# Substitutions in a nanobody designed against a TusA family protein

The target, a TusA family sulfurtransferase from Hyphomicrobiales: MKNNRTDFAETASEIDLRGLRCPMPVLRTQKYLKTLRAGDRLAVLADDPLAAIDIANLCREEGHLLIESRSRGEETGFLIEVGKDS

The starting binder, a nanobody (VHH): QVQLVESGGSLVQPGGSLRLSCAASGRISSSWRRGWFRQAPGKEREFVAAILGSRGYTNYADSAKGRFTLSRDNTKNTVYLQMNSLKPDDTAVYYCAASNKLEDTDGEEDFKYWGQGTQVTVSS

Predicted structure:
Amino acid sequence: MKNNRTDFAETASEIDLRGLRCPMPVLRTQKYLKTLRAGDRLAVLADDPLAAIDIANLCREEGHLLIESRSRGEETGFLIEVGKDS
Amino acid sequence: QVQLVESGGSLVQPGGSLRLSCAASGRISSSWRRGWFRQAPGKEREFVAAILGSRGYTNYADSAKGRFTLSRDNTKNTVYLQMNSLKPDDTAVYYCAASNKLEDTDGEEDFKYWGQGTQVTVSS
């Protein structure tokens, strides 16, 4: 199975943040993660070079699991699992 | 691969109440956005209400606020639209819709999946 999309986003919710620049991708990611319960997954698409660092920091700081990130050209997809509210 | 089936549409008198159901099957998550749109004869389809995220945040069109309540039963993959204080202007085919996109929009173009519709008629 070489396809990196089917299982990645099949049941996850998603947001498309391409065109946004720091700090907007991380702020929007944080906003929509708050609409989800622990264990839910959010897929984020971004093209800001800083998004990978900012989203990784957000996940560490707020206790979310960054399951996967994949880049294609200038675009990066992130799969995040919502952590407990701790 | 997601199918939505509405039910509960009926003829009702003004002032009456009706509950619509939308059952989903296929690969859908409780975190997805689920919504209702309606289309009256001769009019464009319009947004009624949506619920997003597993925490259940709701958004309503002005015409529905205070009269309609959207809820979800995740164990059945079903959303409900409770409609109270119905008026003749509420007469329409009601469509449920779903999207895995969480962006909070009222536009029908952001919903991927649609049901076939259920008729609501409010007539004296």

The site comprised a target strand (Ser13 to Asp16), the loop before it, a helix bearing Tyr32, Lys34 and Thr35, and the stretch from Leu36 to Asp40. Residues are numbered sequentially along each chain, not by an antibody scheme. All structures were predicted, and the binding outcomes were computed from them rather than measured.

Each mutant was made from, and compared with, the best design so far, called the current lead. At first this was the starting nanobody.

## 1. Trp32→Asn

Trp32 in the binder's CDR1 lay against target Thr11 and hydrogen-bonded to its backbone. The substitution lowered predicted affinity, and the mutant could not be placed reliably on the target. Asparagine can donate a hydrogen bond, but probably lacked the reach and surface of the indole ring.

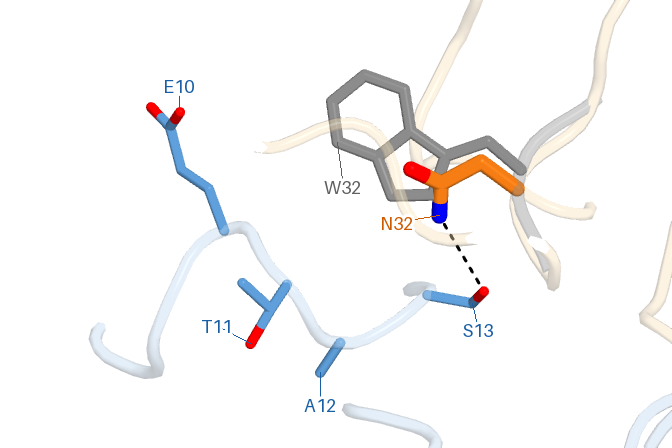
Trp32→Asn near target Thr11 and Ser13, with the old side chain gray, the new one orange and target residues blue. In every panel, a dashed line is a polar contact in that particular model; the text follows the consensus of the predictions, so the two can differ.

## 2. Ser54→Asn

Ser54 in CDR2 rested against target Arg37 and hydrogen-bonded to Asp40 and to the backbone of Thr35 and Arg37. Judged against the current lead, asparagine conferred diminished predicted binding. No dependable pose emerged, suggesting that a bulkier amide could not fit the network built around the small hydroxyl.

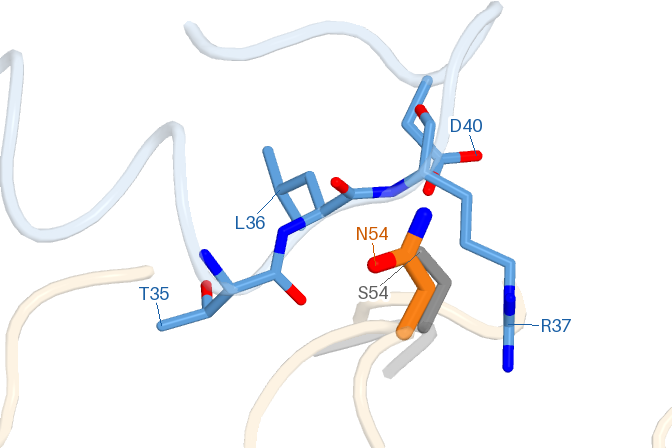
Ser54→Asn, laid onto the earlier pose, beside target Thr35, Arg37 and Asp40.

## 3. Asn100→Asp

Asn100 in CDR3 lay against target Glu14, bonding to it through both backbone and side chain. Following the substitution, the complex showed impaired predicted binding and an uncertain geometry. Aspartate has nearly the same shape, so the likely causes were the lost amide donor and a negative charge beside Glu14.

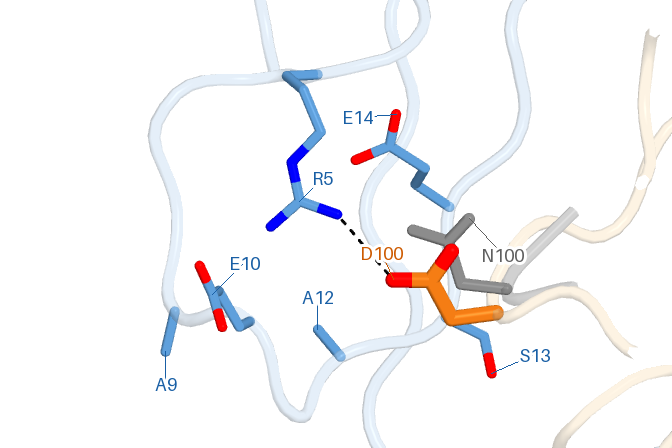
Asn100→Asp near target Glu10, Ala12 and Glu14.

## 4. Arg55→Ile and Asp104→Trp

Arg55 in CDR2 lay across target Thr35 and Leu36 and hydrogen-bonded to the backbone from Lys34 to Leu36. Asp104 in CDR3 only grazed target Tyr32. The double mutant's predicted affinity decreased, and its pose was unresolved. Isoleucine cannot donate side-chain hydrogen bonds, but the bulky tryptophan could also have been responsible.

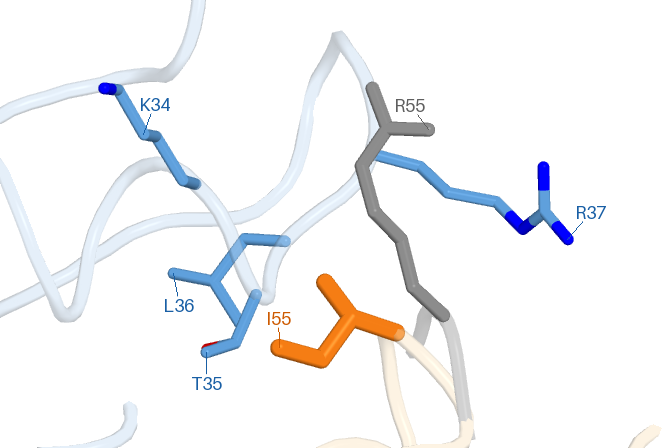
Arg55→Ile, laid onto the earlier pose, beside target Lys34, Thr35 and Leu36.

## 5. Arg27→Glu and Ser30→Phe

In CDR1, Arg27 formed a salt bridge with target Glu10, while Ser30 had no lasting contact. The mutant was predicted to keep about the affinity of the current lead, which stayed in place. Glu27 now put like charge near Glu10, Phe30 found no steady partner, and binder Ser31 lost its backbone hydrogen bond to target Ser13. Tolerance of the charge reversal suggested that this salt bridge contributed little.

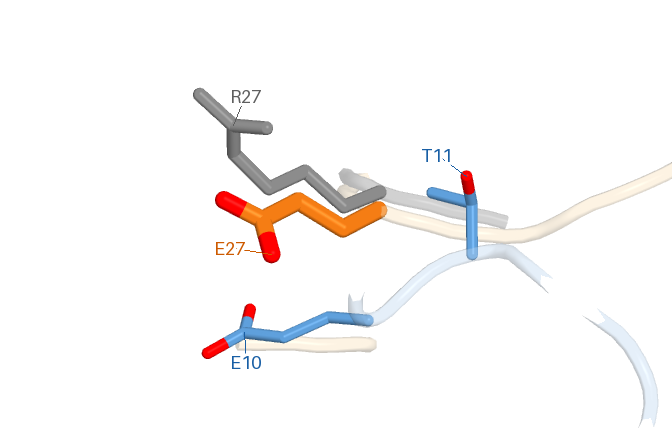
Arg27→Glu beside target Glu10 and Thr11.

## 6. Ser31→Met

Ser31 in CDR1 hydrogen-bonded to target Ser13 through its backbone and side chain. With methionine in place, the binder underperformed the current lead in predicted binding. The model gave no trustworthy pose, perhaps because a long, nonpolar side chain both removed the hydroxyl and crowded the strand.

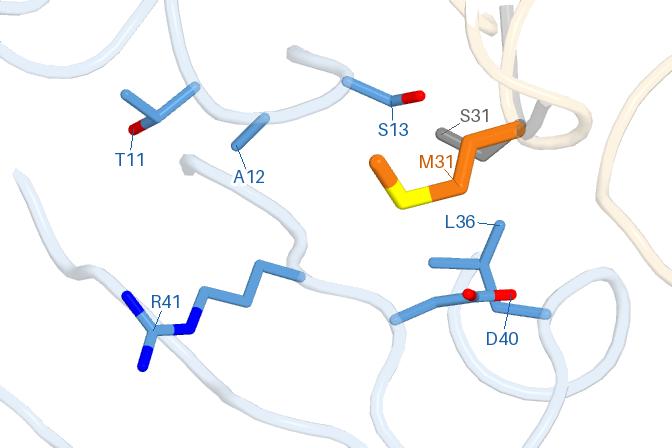
Ser31→Met near target Ser13, Leu36 and Asp40.

## 7. Gly53→Asp

Gly53 in CDR2 made only glancing contact with target Thr35 and Leu36. Aspartate lowered predicted affinity and left the docking uncertain. Such light contact does not explain the loss, though glycine may have allowed a close approach or a loop conformation that aspartate could not.

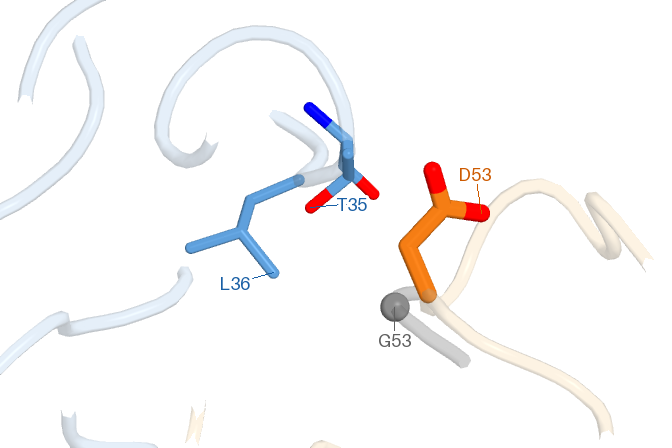
Gly53→Asp, laid onto the earlier pose, beside target Thr35 and Leu36.

## 8. Glu103→Arg

Glu103 in CDR3 leaned on target Ile15 and hydrogen-bonded to the backbone of Asp16. Arginine conferred no clear change in predicted binding and was not kept. Arg103 instead bonded through its backbone to target Tyr32. Binder Leu102 took up contact with Ile15, and binder Asp104 formed a salt bridge with target Arg28, so gains plausibly offset losses.

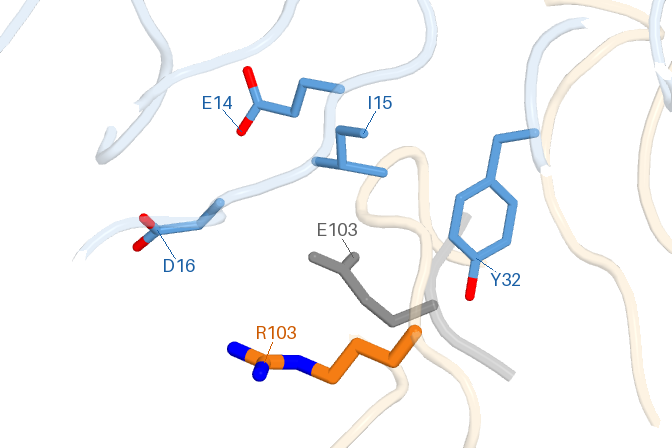
Glu103→Arg near target Ile15, Asp16 and Tyr32.

## 9. Asn100→Arg and Glu103→Gly

These substitutions replaced the CDR3 residues that touched target Glu14 (Asn100) and target Ile15 and Asp16 (Glu103). Following them, the complex showed greatly improved predicted binding, and the mutant became the current lead.

Arg100 kept the backbone pairing with Glu14, added a salt bridge to it, and reached the backbone of target Ala9, Glu10 and Ala12. Gly103 merely brushed target Tyr32, while binder Asp104 gained a hydrogen bond to Tyr32 and a salt bridge with target Arg28. A long, positive side chain seemed well suited to this acidic patch, although the paired substitutions could not be credited separately.

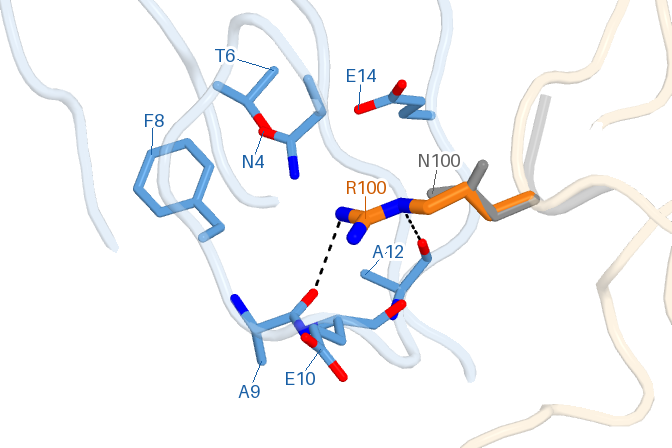
Asn100→Arg beside target Ala9, Glu10, Ala12 and Glu14.

## 10. Trp32→Thr and Lys112→Tyr

Binder Trp32 still contacted target Thr11, whereas Lys112 in CDR3 had no steady partner. Predicted affinity decreased sharply, and no reliable pose was found. Loss of the indole was the likelier cause, in line with Trp32→Asn, but an effect of Tyr112 could not be excluded.

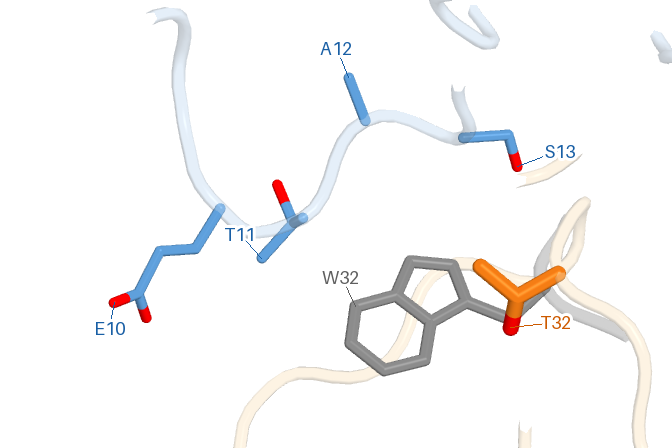
Trp32→Thr, laid onto the earlier pose, near target Thr11 and Ser13.

## 11. Arg100→His

Binder Arg100 linked target Glu14 to the backbone of the preceding loop. The histidine mutant was predicted to lose a great deal of affinity, and its placement was doubtful. Shorter and mostly uncharged, histidine probably could neither span that distance nor sustain the salt bridge.

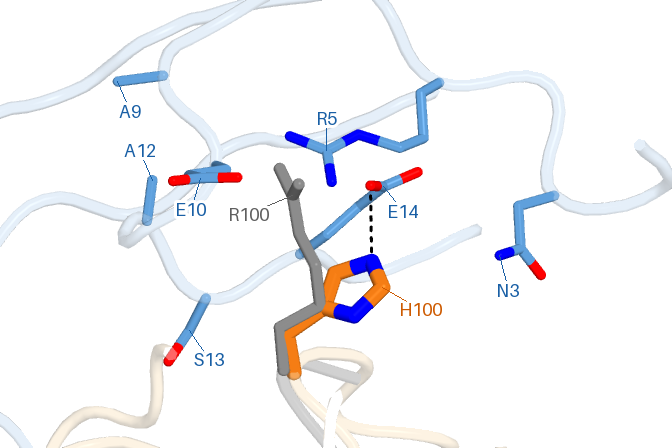
Arg100→His near target Ala9, Glu10, Ala12 and Glu14.

## 12. Leu102→Ile

Leu102 in CDR3 nestled against target Ser13 and Tyr32 and paired with the backbone of Glu14. With isoleucine in place, the binder fell far below the current lead in predicted binding.

Yet Ile102 kept those contacts and added target Ile15. Elsewhere, binder Arg27 gained contact with target Glu10, and binder Asp104 lost a salt bridge with target Lys31 and a backbone hydrogen bond to Tyr32. These shifts do not readily explain so large a loss; branching nearer the backbone may have strained the fit.

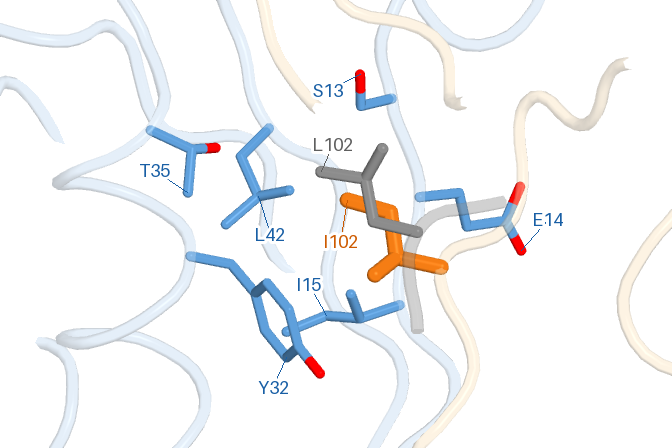
Leu102→Ile among target Ser13, Glu14, Ile15 and Tyr32.

## 13. Arg55→Trp

Binder Arg55 lay over target Thr35 and Leu36, hydrogen-bonding to the backbone there and at Lys34 and Ser86. Tryptophan lowered predicted affinity steeply, leaving no convincing pose. Exposed carbonyls at the end of a helix suit a flexible, positive donor, which neither tryptophan nor the earlier isoleucine could provide.

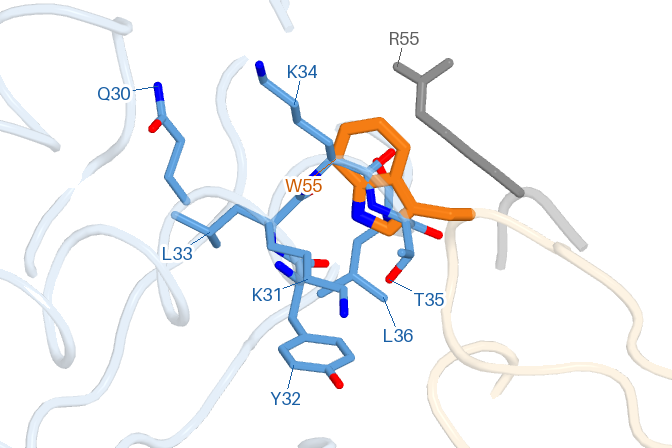
Arg55→Trp, laid onto the earlier pose, near target Lys34, Thr35 and Leu36.

## 14. Ser31→Pro and Arg100→Asn

Binder Ser31 hydrogen-bonded to target Ser13, and binder Arg100 engaged target Glu14 and the nearby loop. Together the substitutions conferred greatly diminished predicted binding, with the pose unsettled. Either could have contributed: proline lacks both a hydroxyl and a backbone NH, and asparagine lacks arginine's charge and reach.

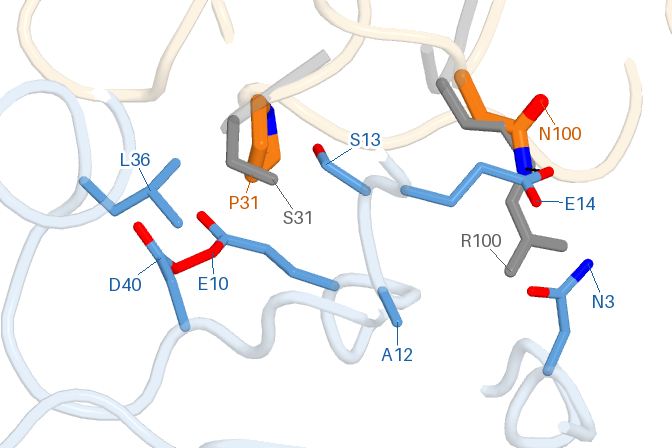
Ser31→Pro and Arg100→Asn near target Glu10, Ser13 and Glu14.

## 15. Gly103→Asn

Binder Gly103 had only slight contact with target Tyr32. Following its replacement by asparagine, the complex showed improved predicted binding, and this mutant became the current lead.

Asn103 fitted against target Ile15 and Tyr32 and hydrogen-bonded to the backbone of Asp16, apparently regaining what Glu103 had offered without its negative charge. In the binder's CDR1, Ser29 gained a hydrogen bond to the backbone of target Thr11, and Trp32 reached target Ser13. The gain came although binder Ser31 lost its backbone bond to Ser13 and binder Asp104 lost its salt bridges with target Arg28 and Lys31.

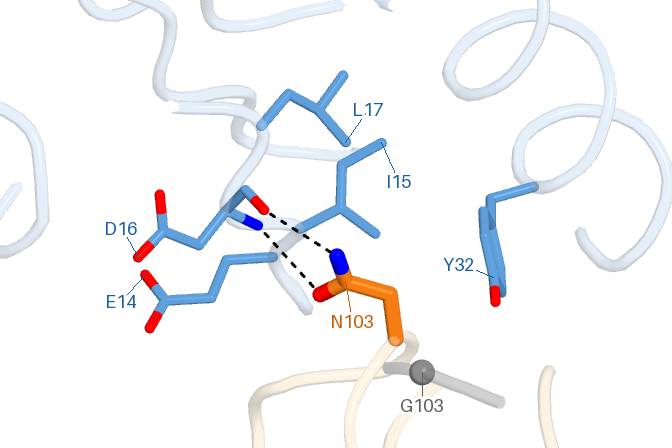
Gly103→Asn beside target Ile15, Asp16 and Tyr32.

## 16. Leu52→Ile and Asp110→Asn

Leu52 in CDR2 rested on target Tyr32 and Thr35, while Asp110 in CDR3 made no consistent contact. Predicted affinity was roughly maintained, and the current lead was retained. Ile52 touched Tyr32 but not Thr35, and Asn110 remained unengaged, suggesting some tolerance for conservative changes at these positions.

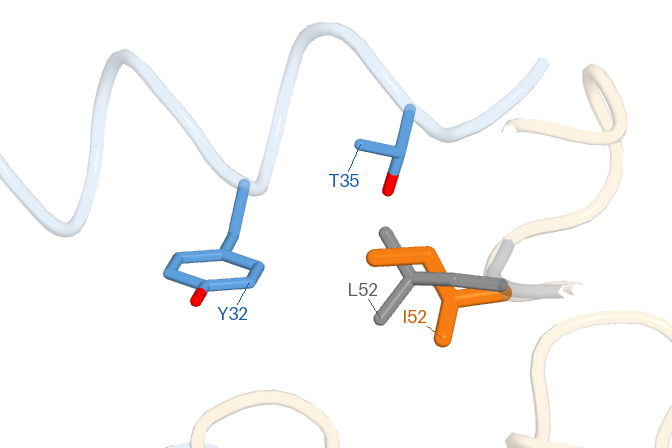
Leu52→Ile beside target Tyr32 and Thr35.

## What this target wants from a binder

The best design was mutant 15, which differed from the start by Asn100→Arg and Glu103→Asn. Its interface was modelled with confidence, and its predicted binding was far better than that of the starting nanobody.

Its sequence: QVQLVESGGSLVQPGGSLRLSCAASGRISSSWRRGWFRQAPGKEREFVAAILGSRGYTNYADSAKGRFTLSRDNTKNTVYLQMNSLKPDDTAVYYCAASRKLNDTDGEEDFKYWGQGTQVTVSS

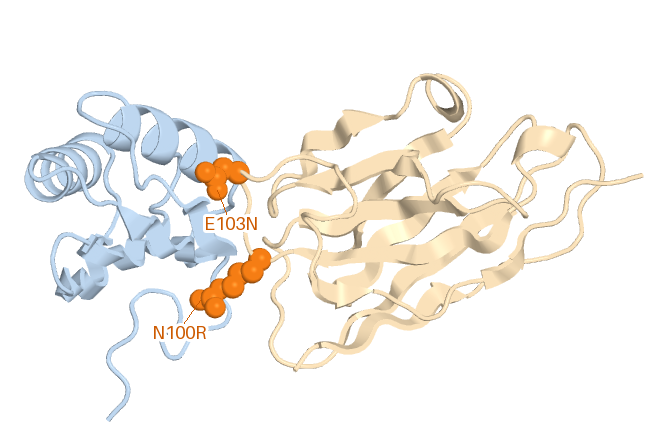
The final complex, with the target pale blue, the binder pale orange and the side chains that differ from the start as orange spheres.

The predictions favored a CDR3 that paired with the target strand at Glu14. They preferred a long, positive arginine at binder position 100, leucine at 102 against target Ser13 and Tyr32, and a neutral amide at 103 reaching the backbone of target Asp16. Binder Lys101, never varied, formed a salt bridge with Asp16.

In CDR2, they favored glycine at 53, a small hydroxyl at 54 near target Arg37 and Asp40, and arginine at 55 against the end of the target helix. In CDR1, they favored serine at 31 and a large indole at 32, facing target Ser13 and Thr11. Binder positions 27, 30, 52 and 110 tolerated the paired changes tried.

On these predictions, a binder should avoid aspartate or histidine at 100, isoleucine at 102, larger residues at 31, 53 or 54, small ones at 32, and hydrophobic replacements at 55.